# A minibinder at the surface of a glyoxalase-like domain protein

The target is a glyoxalase-like domain protein from *Streptomyces*.

Target sequence: MTILKTYARLWADDLDRALPLLEQLTGEQPHLRVTFHAVGLGAIGDFLVIAGPAEERAKYSHASATVVVDDLDALQATLESADATINTPATDGPTGRFLYARHADGAGVEYVEWNAELVRRLIHA

Starting binder: MTLLEKILEVAYENYPEAIASLEKTGKLYVEFSPEQEPRGATSVYLPITKEEFLAYYEKRKAEQ

Predicted starting complex, target first:
């Protein structure tokens, strides 16, 4: 099991207003933008911006990071052996299977196994 | 079906809008109906080049 990418989560009111500073700081353009339910998601550099109405983005504020892995089942086994709690079980999402975990120390993290084509295109490009 | 495959198929079915987005922004933009993507994504921008999309388009058209 390997961590392929770690995103620091940022919360904002509006994705288009939040991205220009991150474009300047990273020197990059967003490599993925998705409208997901009532929020906009923008991946740029090592940041994942979650933008939208405060009540909608608050649904995601319990996790501070999104971590892309190559084997979600192996990751879950490791987390459980370390006394983490699986708050959201492995669920099919648009980019691949994801889960939310709370580590024994209290850290909240989304772990996701992206489909291989997205990994090749967006992480290993 | 993966997200990338869905993006490309929706763009194939809506060629004028797909080409317009590529020419205007350099990114492929698609919108999904709930039937096309029931897992919650309603639109996506993806940095697929015009050349990559046209290669997909011609291949897909030849398969029909």
């Amino acid at each position: 099991m390997t961590i392929l990418k770690t995103y620091a989560r940022l919360w904002a009111d509006d994705l288009d207003r939040a991205l220009p500073l991150l474009e300047q700081l990273t020197g990059e353009q967003p490599h993925l933008r998705v409208t997901f339910h009532a929020v906009g998601l923008g991946a740029i550099g090592d940041f994942l911006v979650i933008a939208g109405p405060a009540e909608e983005r608050a649904k995601y504020s319990h996790a501070s990071a999104t971590v892309v892995v190559d084997d979600l089942d192996a990751l879950q086994a490791t987390l459980e052996s370390a006394d983490a709690t699986i708050n959201t079980p492995a669920t099919d999402g648009p980019t691949g299977r994801f889960l939310y975990a709370r580590h024994a120390d209290g850290a909240g993290v989304e772990y996701v196994e992206w489909n291989a084509e997205l990994v090749r295109r967006l992480i290993h490009a | 079906m993966t997200l990338l495959e869905k993006i490309l198929e929706v763009a194939y079915e809506n060629y004028p809008e797909a080409i317009a987005s590529l020419e205007k922004t350099g990114k492929l933009y698609v919108e999904f109906s709930p039937e096309q993507e029931p897992r919650g994504a309603t639109s996506v921008y993806l940095p697929i080049t015009k050349e990559e999309f046209l290669a997909y388009y011609e291949k897909r058209k030849a398969e029909q």

Every structure and outcome described here comes from prediction, and none has been measured.

## The paired strand and its flanking loops

The first variant changes Y to Q at binder position 45 and far outperforms the starting design in silico. It becomes the reference, the best design so far, on which the next change is made and judged. Both residues lie against target R33 and share backbone hydrogen bonding with it. Nearby, binder L46 gains target L32, while binder V44 loses target V34. A flexible polar side chain may suit the arginine's surroundings better than a ring, although the contacts hardly explain so large a gain.

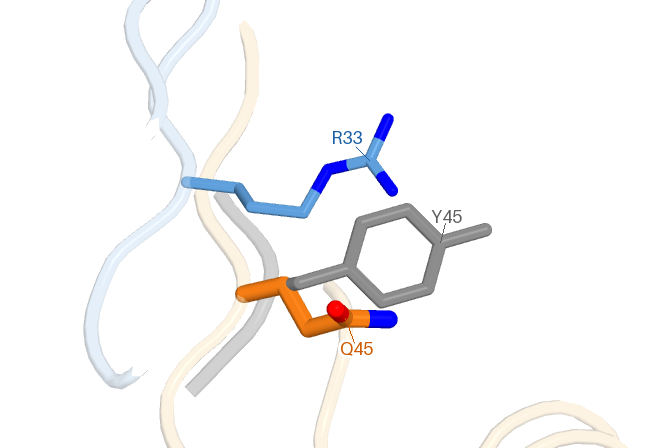
Y to Q at position 45 beside target R33, with the old side chain in gray, the new one in orange and the target residue in blue. Dashes in these pictures mark polar contacts in a single prediction; the text counts only contacts that most of the models share.

With L to W at position 46, the binder underperforms the reference by a wide margin. Leucine touches target L32 and L122, and tryptophan extends to L118 and R121 as well. However, binder P47 leaves target L122, and binder K27 loses its hydrogen bond to the backbone of target P30. The indole is probably too bulky to sit here without disturbing other contacts.

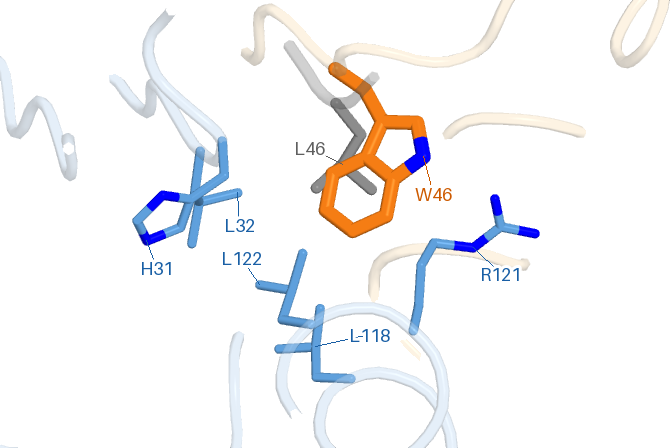
L to W at position 46, with target H31, L32, L118, R121 and L122.

Changing E to K at position 37 gives a variant that underperforms heavily in silico. The glutamate, in the loop before the strand, only grazes target P94, yet with lysine the binder can no longer be placed reliably. Charge reversal may upset the loop or its electrostatic surroundings, but the contacts do not reveal the cause.

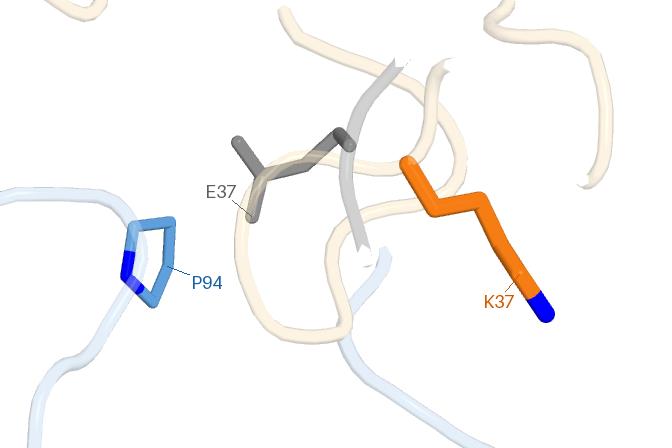
E to K at position 37, with target P94.

A to Y at position 41 underperforms the reference. From the binder's strand, alanine meets target P94, and tyrosine adds target V34 and F36. Binder V44 regains target V34, while binder R39 loses target D92. The ring may crowd the neighbouring loop at a cost that exceeds the value of its extra contacts.

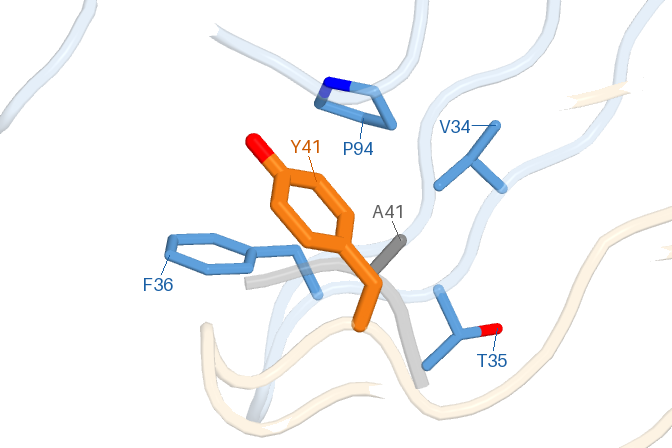
A to Y at position 41, with target V34, T35, F36 and P94.

A smaller change, A to T at position 41, also underperforms in silico. Threonine keeps the contact with target P94, and binder V44 again reaches target V34, but binder T2 parts from target N115. Taken with the tyrosine result, this suggests that the site prefers something as small as alanine.

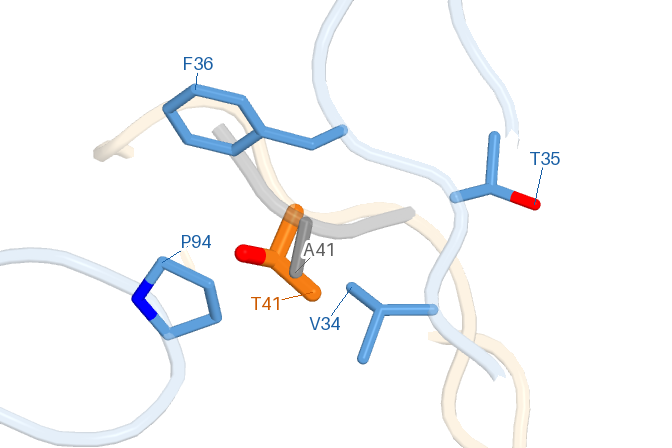
A to T at position 41, with target V34, T35, F36 and P94.

The variant with I to Y at position 48 outperforms the reference and replaces it. In the loop after the strand, isoleucine scarcely reaches target R121, whereas tyrosine rests against it. The backbone of binder P47 also gains a hydrogen bond to that arginine, and binder V44 meets target V34, though binder L46 and P47 both lose target L122. Aromatic rings associate well with arginine, which plausibly accounts for the gain.

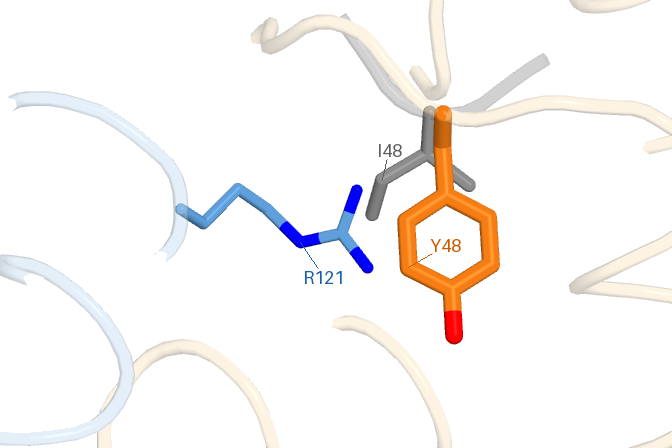
I to Y at position 48, with target R121.

Next, P to F at position 38 outperforms in silico and is carried forward. The loop proline has no consistent partner, but phenylalanine settles against target P94. Binder P47 recovers target L122, and binder R39 gives up its hydrogen bond to the backbone of target G93. The likely benefit is the familiar pairing of an aromatic face with a proline ring.

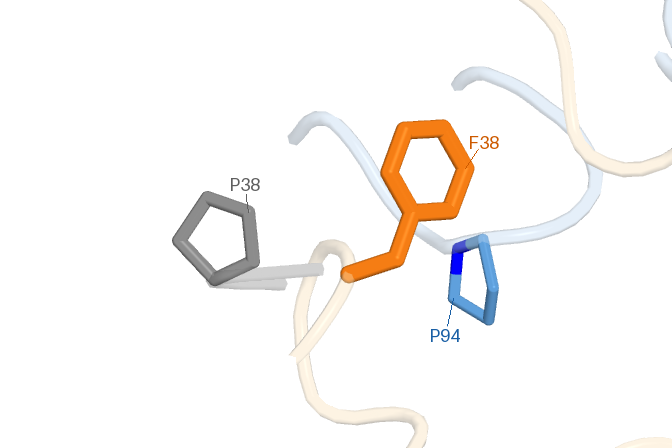
P to F at position 38 near target P94, with the old binder laid onto the new pose.

One residue along, R to P at position 39 underperforms severely. Arginine lies along target D92, G93 and P94, while the proline variant yields no trustworthy binding arrangement. Proline lacks a long side chain and restricts the backbone, and either property could keep this loop from fitting the target.

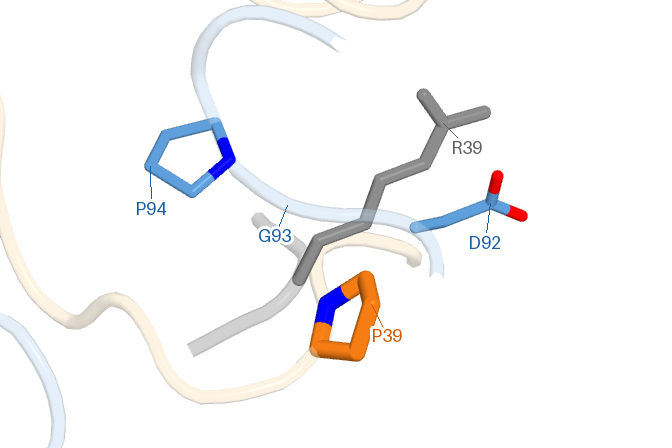
R to P at position 39, with target D92, G93 and P94.

## Around target P30, P94 and R33

A change of K to E at position 27 leaves the binder underperforming by a large margin in silico. The loop lysine donates a hydrogen bond to the backbone of target P30, which glutamate cannot do, and the new residue finds no lasting contact. The binder shifts, and its T2, L3 and L4 lose target N115, P94 and E117, respectively. Binder Q45 gains a hydrogen bond to the backbone of target R33 and binder P47 meets target R121, but these apparently do not compensate.

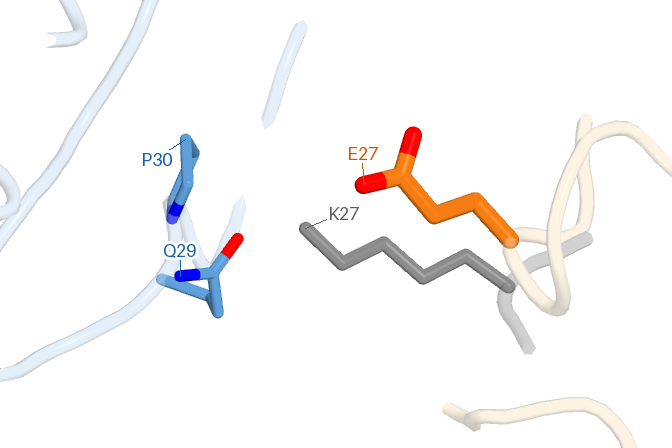
K to E at position 27, with target Q29 and P30.

With F to M at position 38, the variant greatly underperforms the reference. Methionine only brushes target P94, and the links from binder K27 to target P30 and from binder P47 to target L122 disappear. Hydrophobic character alone seems insufficient here, which points to the flat ring as the useful feature.

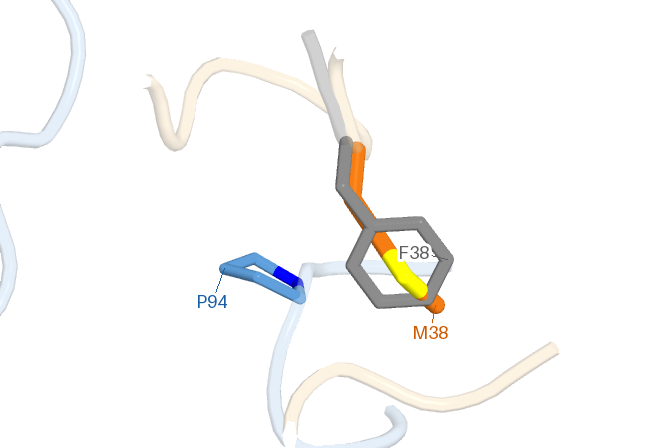
F to M at position 38, with target P94.

Q to E at position 45 runs about level with the reference in silico, so glutamine stays. Glutamate preserves both the backbone pairing and the side-chain contact with target R33, and binder T2 picks up target E117. No salt bridge to the arginine appears, suggesting that size and polarity matter more here than charge.

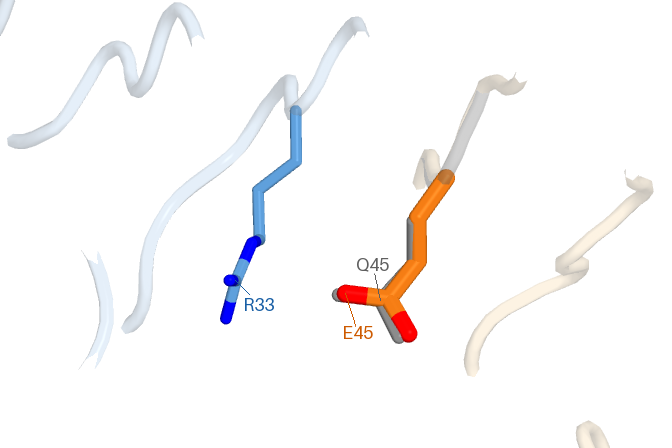
Q to E at position 45, with target R33.

## The target helix at R121

Changing E to V at position 52 makes the binder underperform in silico. Glutamate reaches from the binder's third helix to form a salt bridge with target R121, whereas valine has no regular contact with the target. Binder L4 and L46 gain target L118 and L122, respectively, and binder P47 loses target H31. The cost could lie in the missing bridge, or in putting a short, branched, nonpolar residue at this helical site.

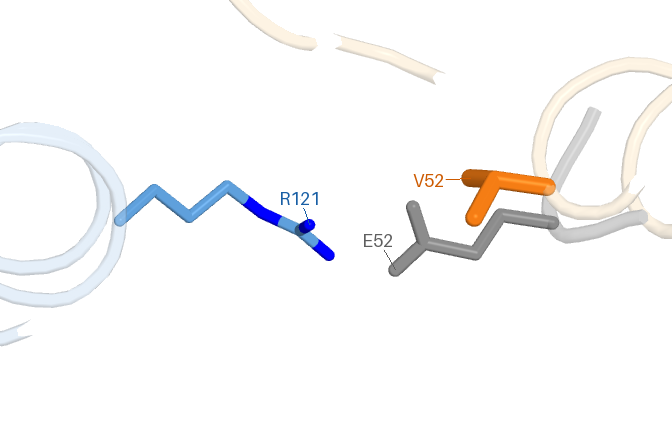
E to V at position 52, with target R121.

The variant with Y to F at position 48 roughly matches the reference, which keeps its tyrosine. Either ring lies against target R121, and the other contacts are unchanged. The hydroxyl group therefore appears dispensable.

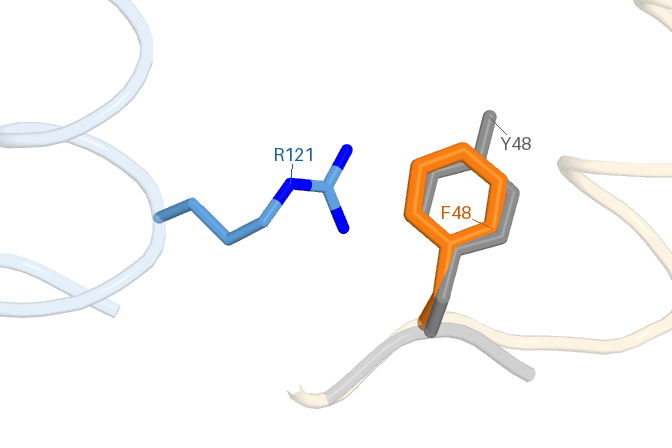
Y to F at position 48, with target R121.

E to R at position 52 performs about as well as the reference in silico and is not adopted. The salt bridge gives way to a positive charge close to target R121, and binder P47 loses target L122. Since even this is tolerated, the bridge seems inessential. Glutamate and arginine are both long, polar and comfortable in helices, which may be what separates them from valine.

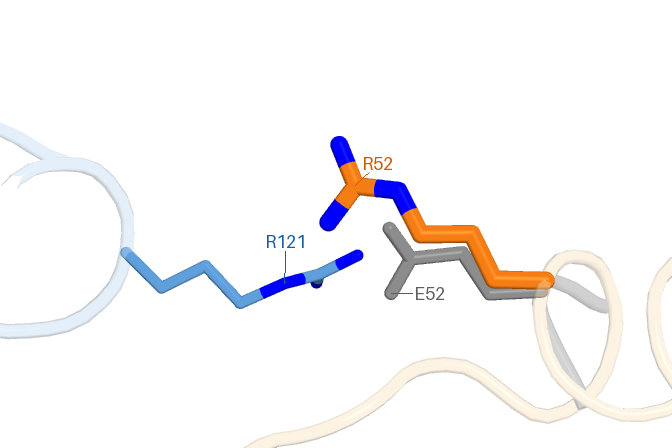
E to R at position 52, with target R121.

## The ends of the strand and the binder's first helix

With G to N at position 40, the binder underperforms sharply in silico. Asparagine retains glycine's backbone hydrogen bonding to target H37 and adds contact with target F36 and H37, while binder L46 loses target L32. The local contacts offer little explanation. Glycine may allow a close approach or a backbone shape that a side chain would strain.

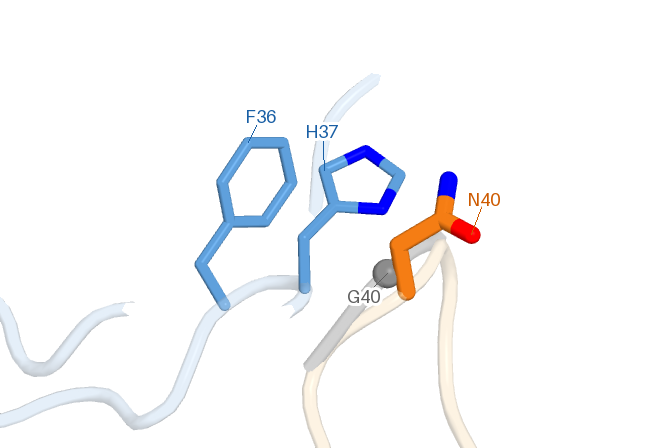
G to N at position 40, with target F36 and H37.

The next variant combines L to N at position 4 with R to K at position 39. It outperforms the reference in silico, and both changes are kept. In the binder's first helix, leucine touches target E117, and asparagine keeps that contact, adds target L118 and hydrogen-bonds to target N115. Lysine covers target D92, G93 and P94 as arginine does.

Elsewhere, binder L46 gains target L118 and binder P47 trades target H31 for R121. Binder K27 and V44 lose target P30 and V34, respectively, so the K27 hydrogen bond is apparently not required. The asparagine's polar contact is an attractive explanation for the gain, but neither change is tested alone, and the credit cannot be assigned.

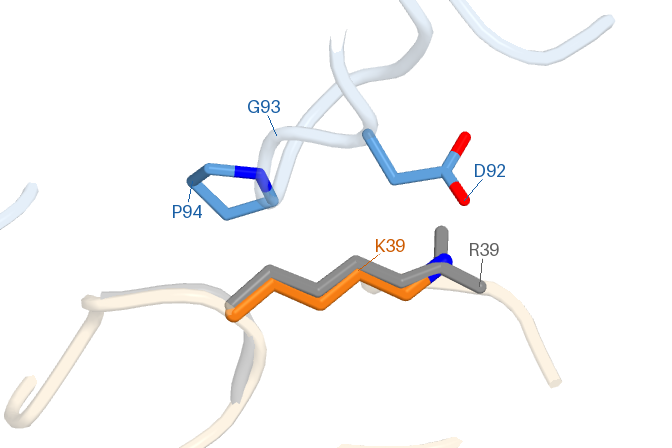
R to K at position 39, with target D92, G93 and P94.

P to H at position 47 underperforms the new reference. Proline sits against target R121 and L122, whereas histidine offers only a hydrogen bond from its backbone to that arginine. Binder L46 also moves from target L32 to L122. Proline's compact, rigid ring probably both fits the helix surface and steadies the end of the strand.

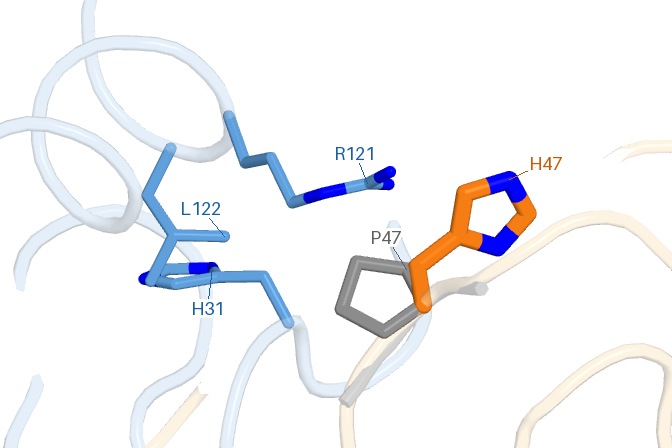
P to H at position 47, with target H31, R121 and L122.

## The interface as a whole

The best design carries L to N at position 4, P to F at position 38, R to K at position 39, Y to Q at position 45 and I to Y at position 48. It far outperforms the starting binder in silico, and its interface is predicted with confidence.

Final binder: MTLNEKILEVAYENYPEAIASLEKTGKLYVEFSPEQEFKGATSVQLPYTKEEFLAYYEKRKAEQ

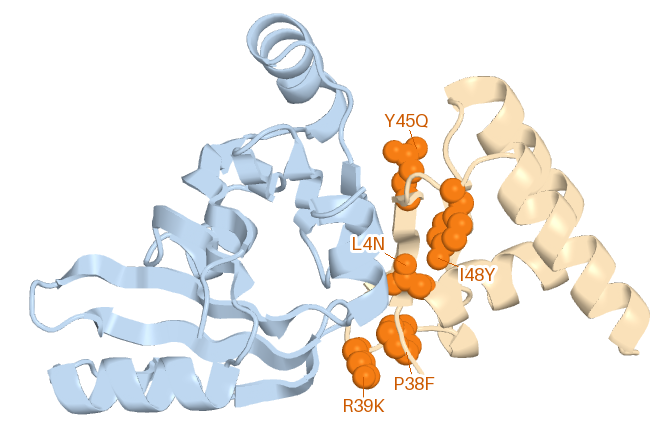
The final complex, with the target in pale blue, the binder in pale orange and the side chains that differ from the start as orange spheres.

The predictions favor a binder built around backbone pairing, with its G40, T42, S43 and Q45 running along target H37, T35 and R33. Within this stretch they prefer glycine at position 40, alanine at 41 and glutamine or glutamate at 45. The target loop from D92 to P94 is best met by an aromatic ring at binder position 38 and a long basic side chain at 39.

Against the target helix, the favored binder residues are leucine at 46, proline at 47 and an aromatic ring at 48 facing target R121, with a long polar residue of either charge at 52. Asparagine at binder position 4 fits beside target N115, though it is supported only in combination with lysine at 39.

The predictions argue against extra bulk at binder positions 40, 41 and 46, methionine at 38, proline at 39, histidine at 47, valine at 52, and charge reversal at 27 or 37. On this surface, a side chain that touches more of the target does not necessarily improve predicted binding.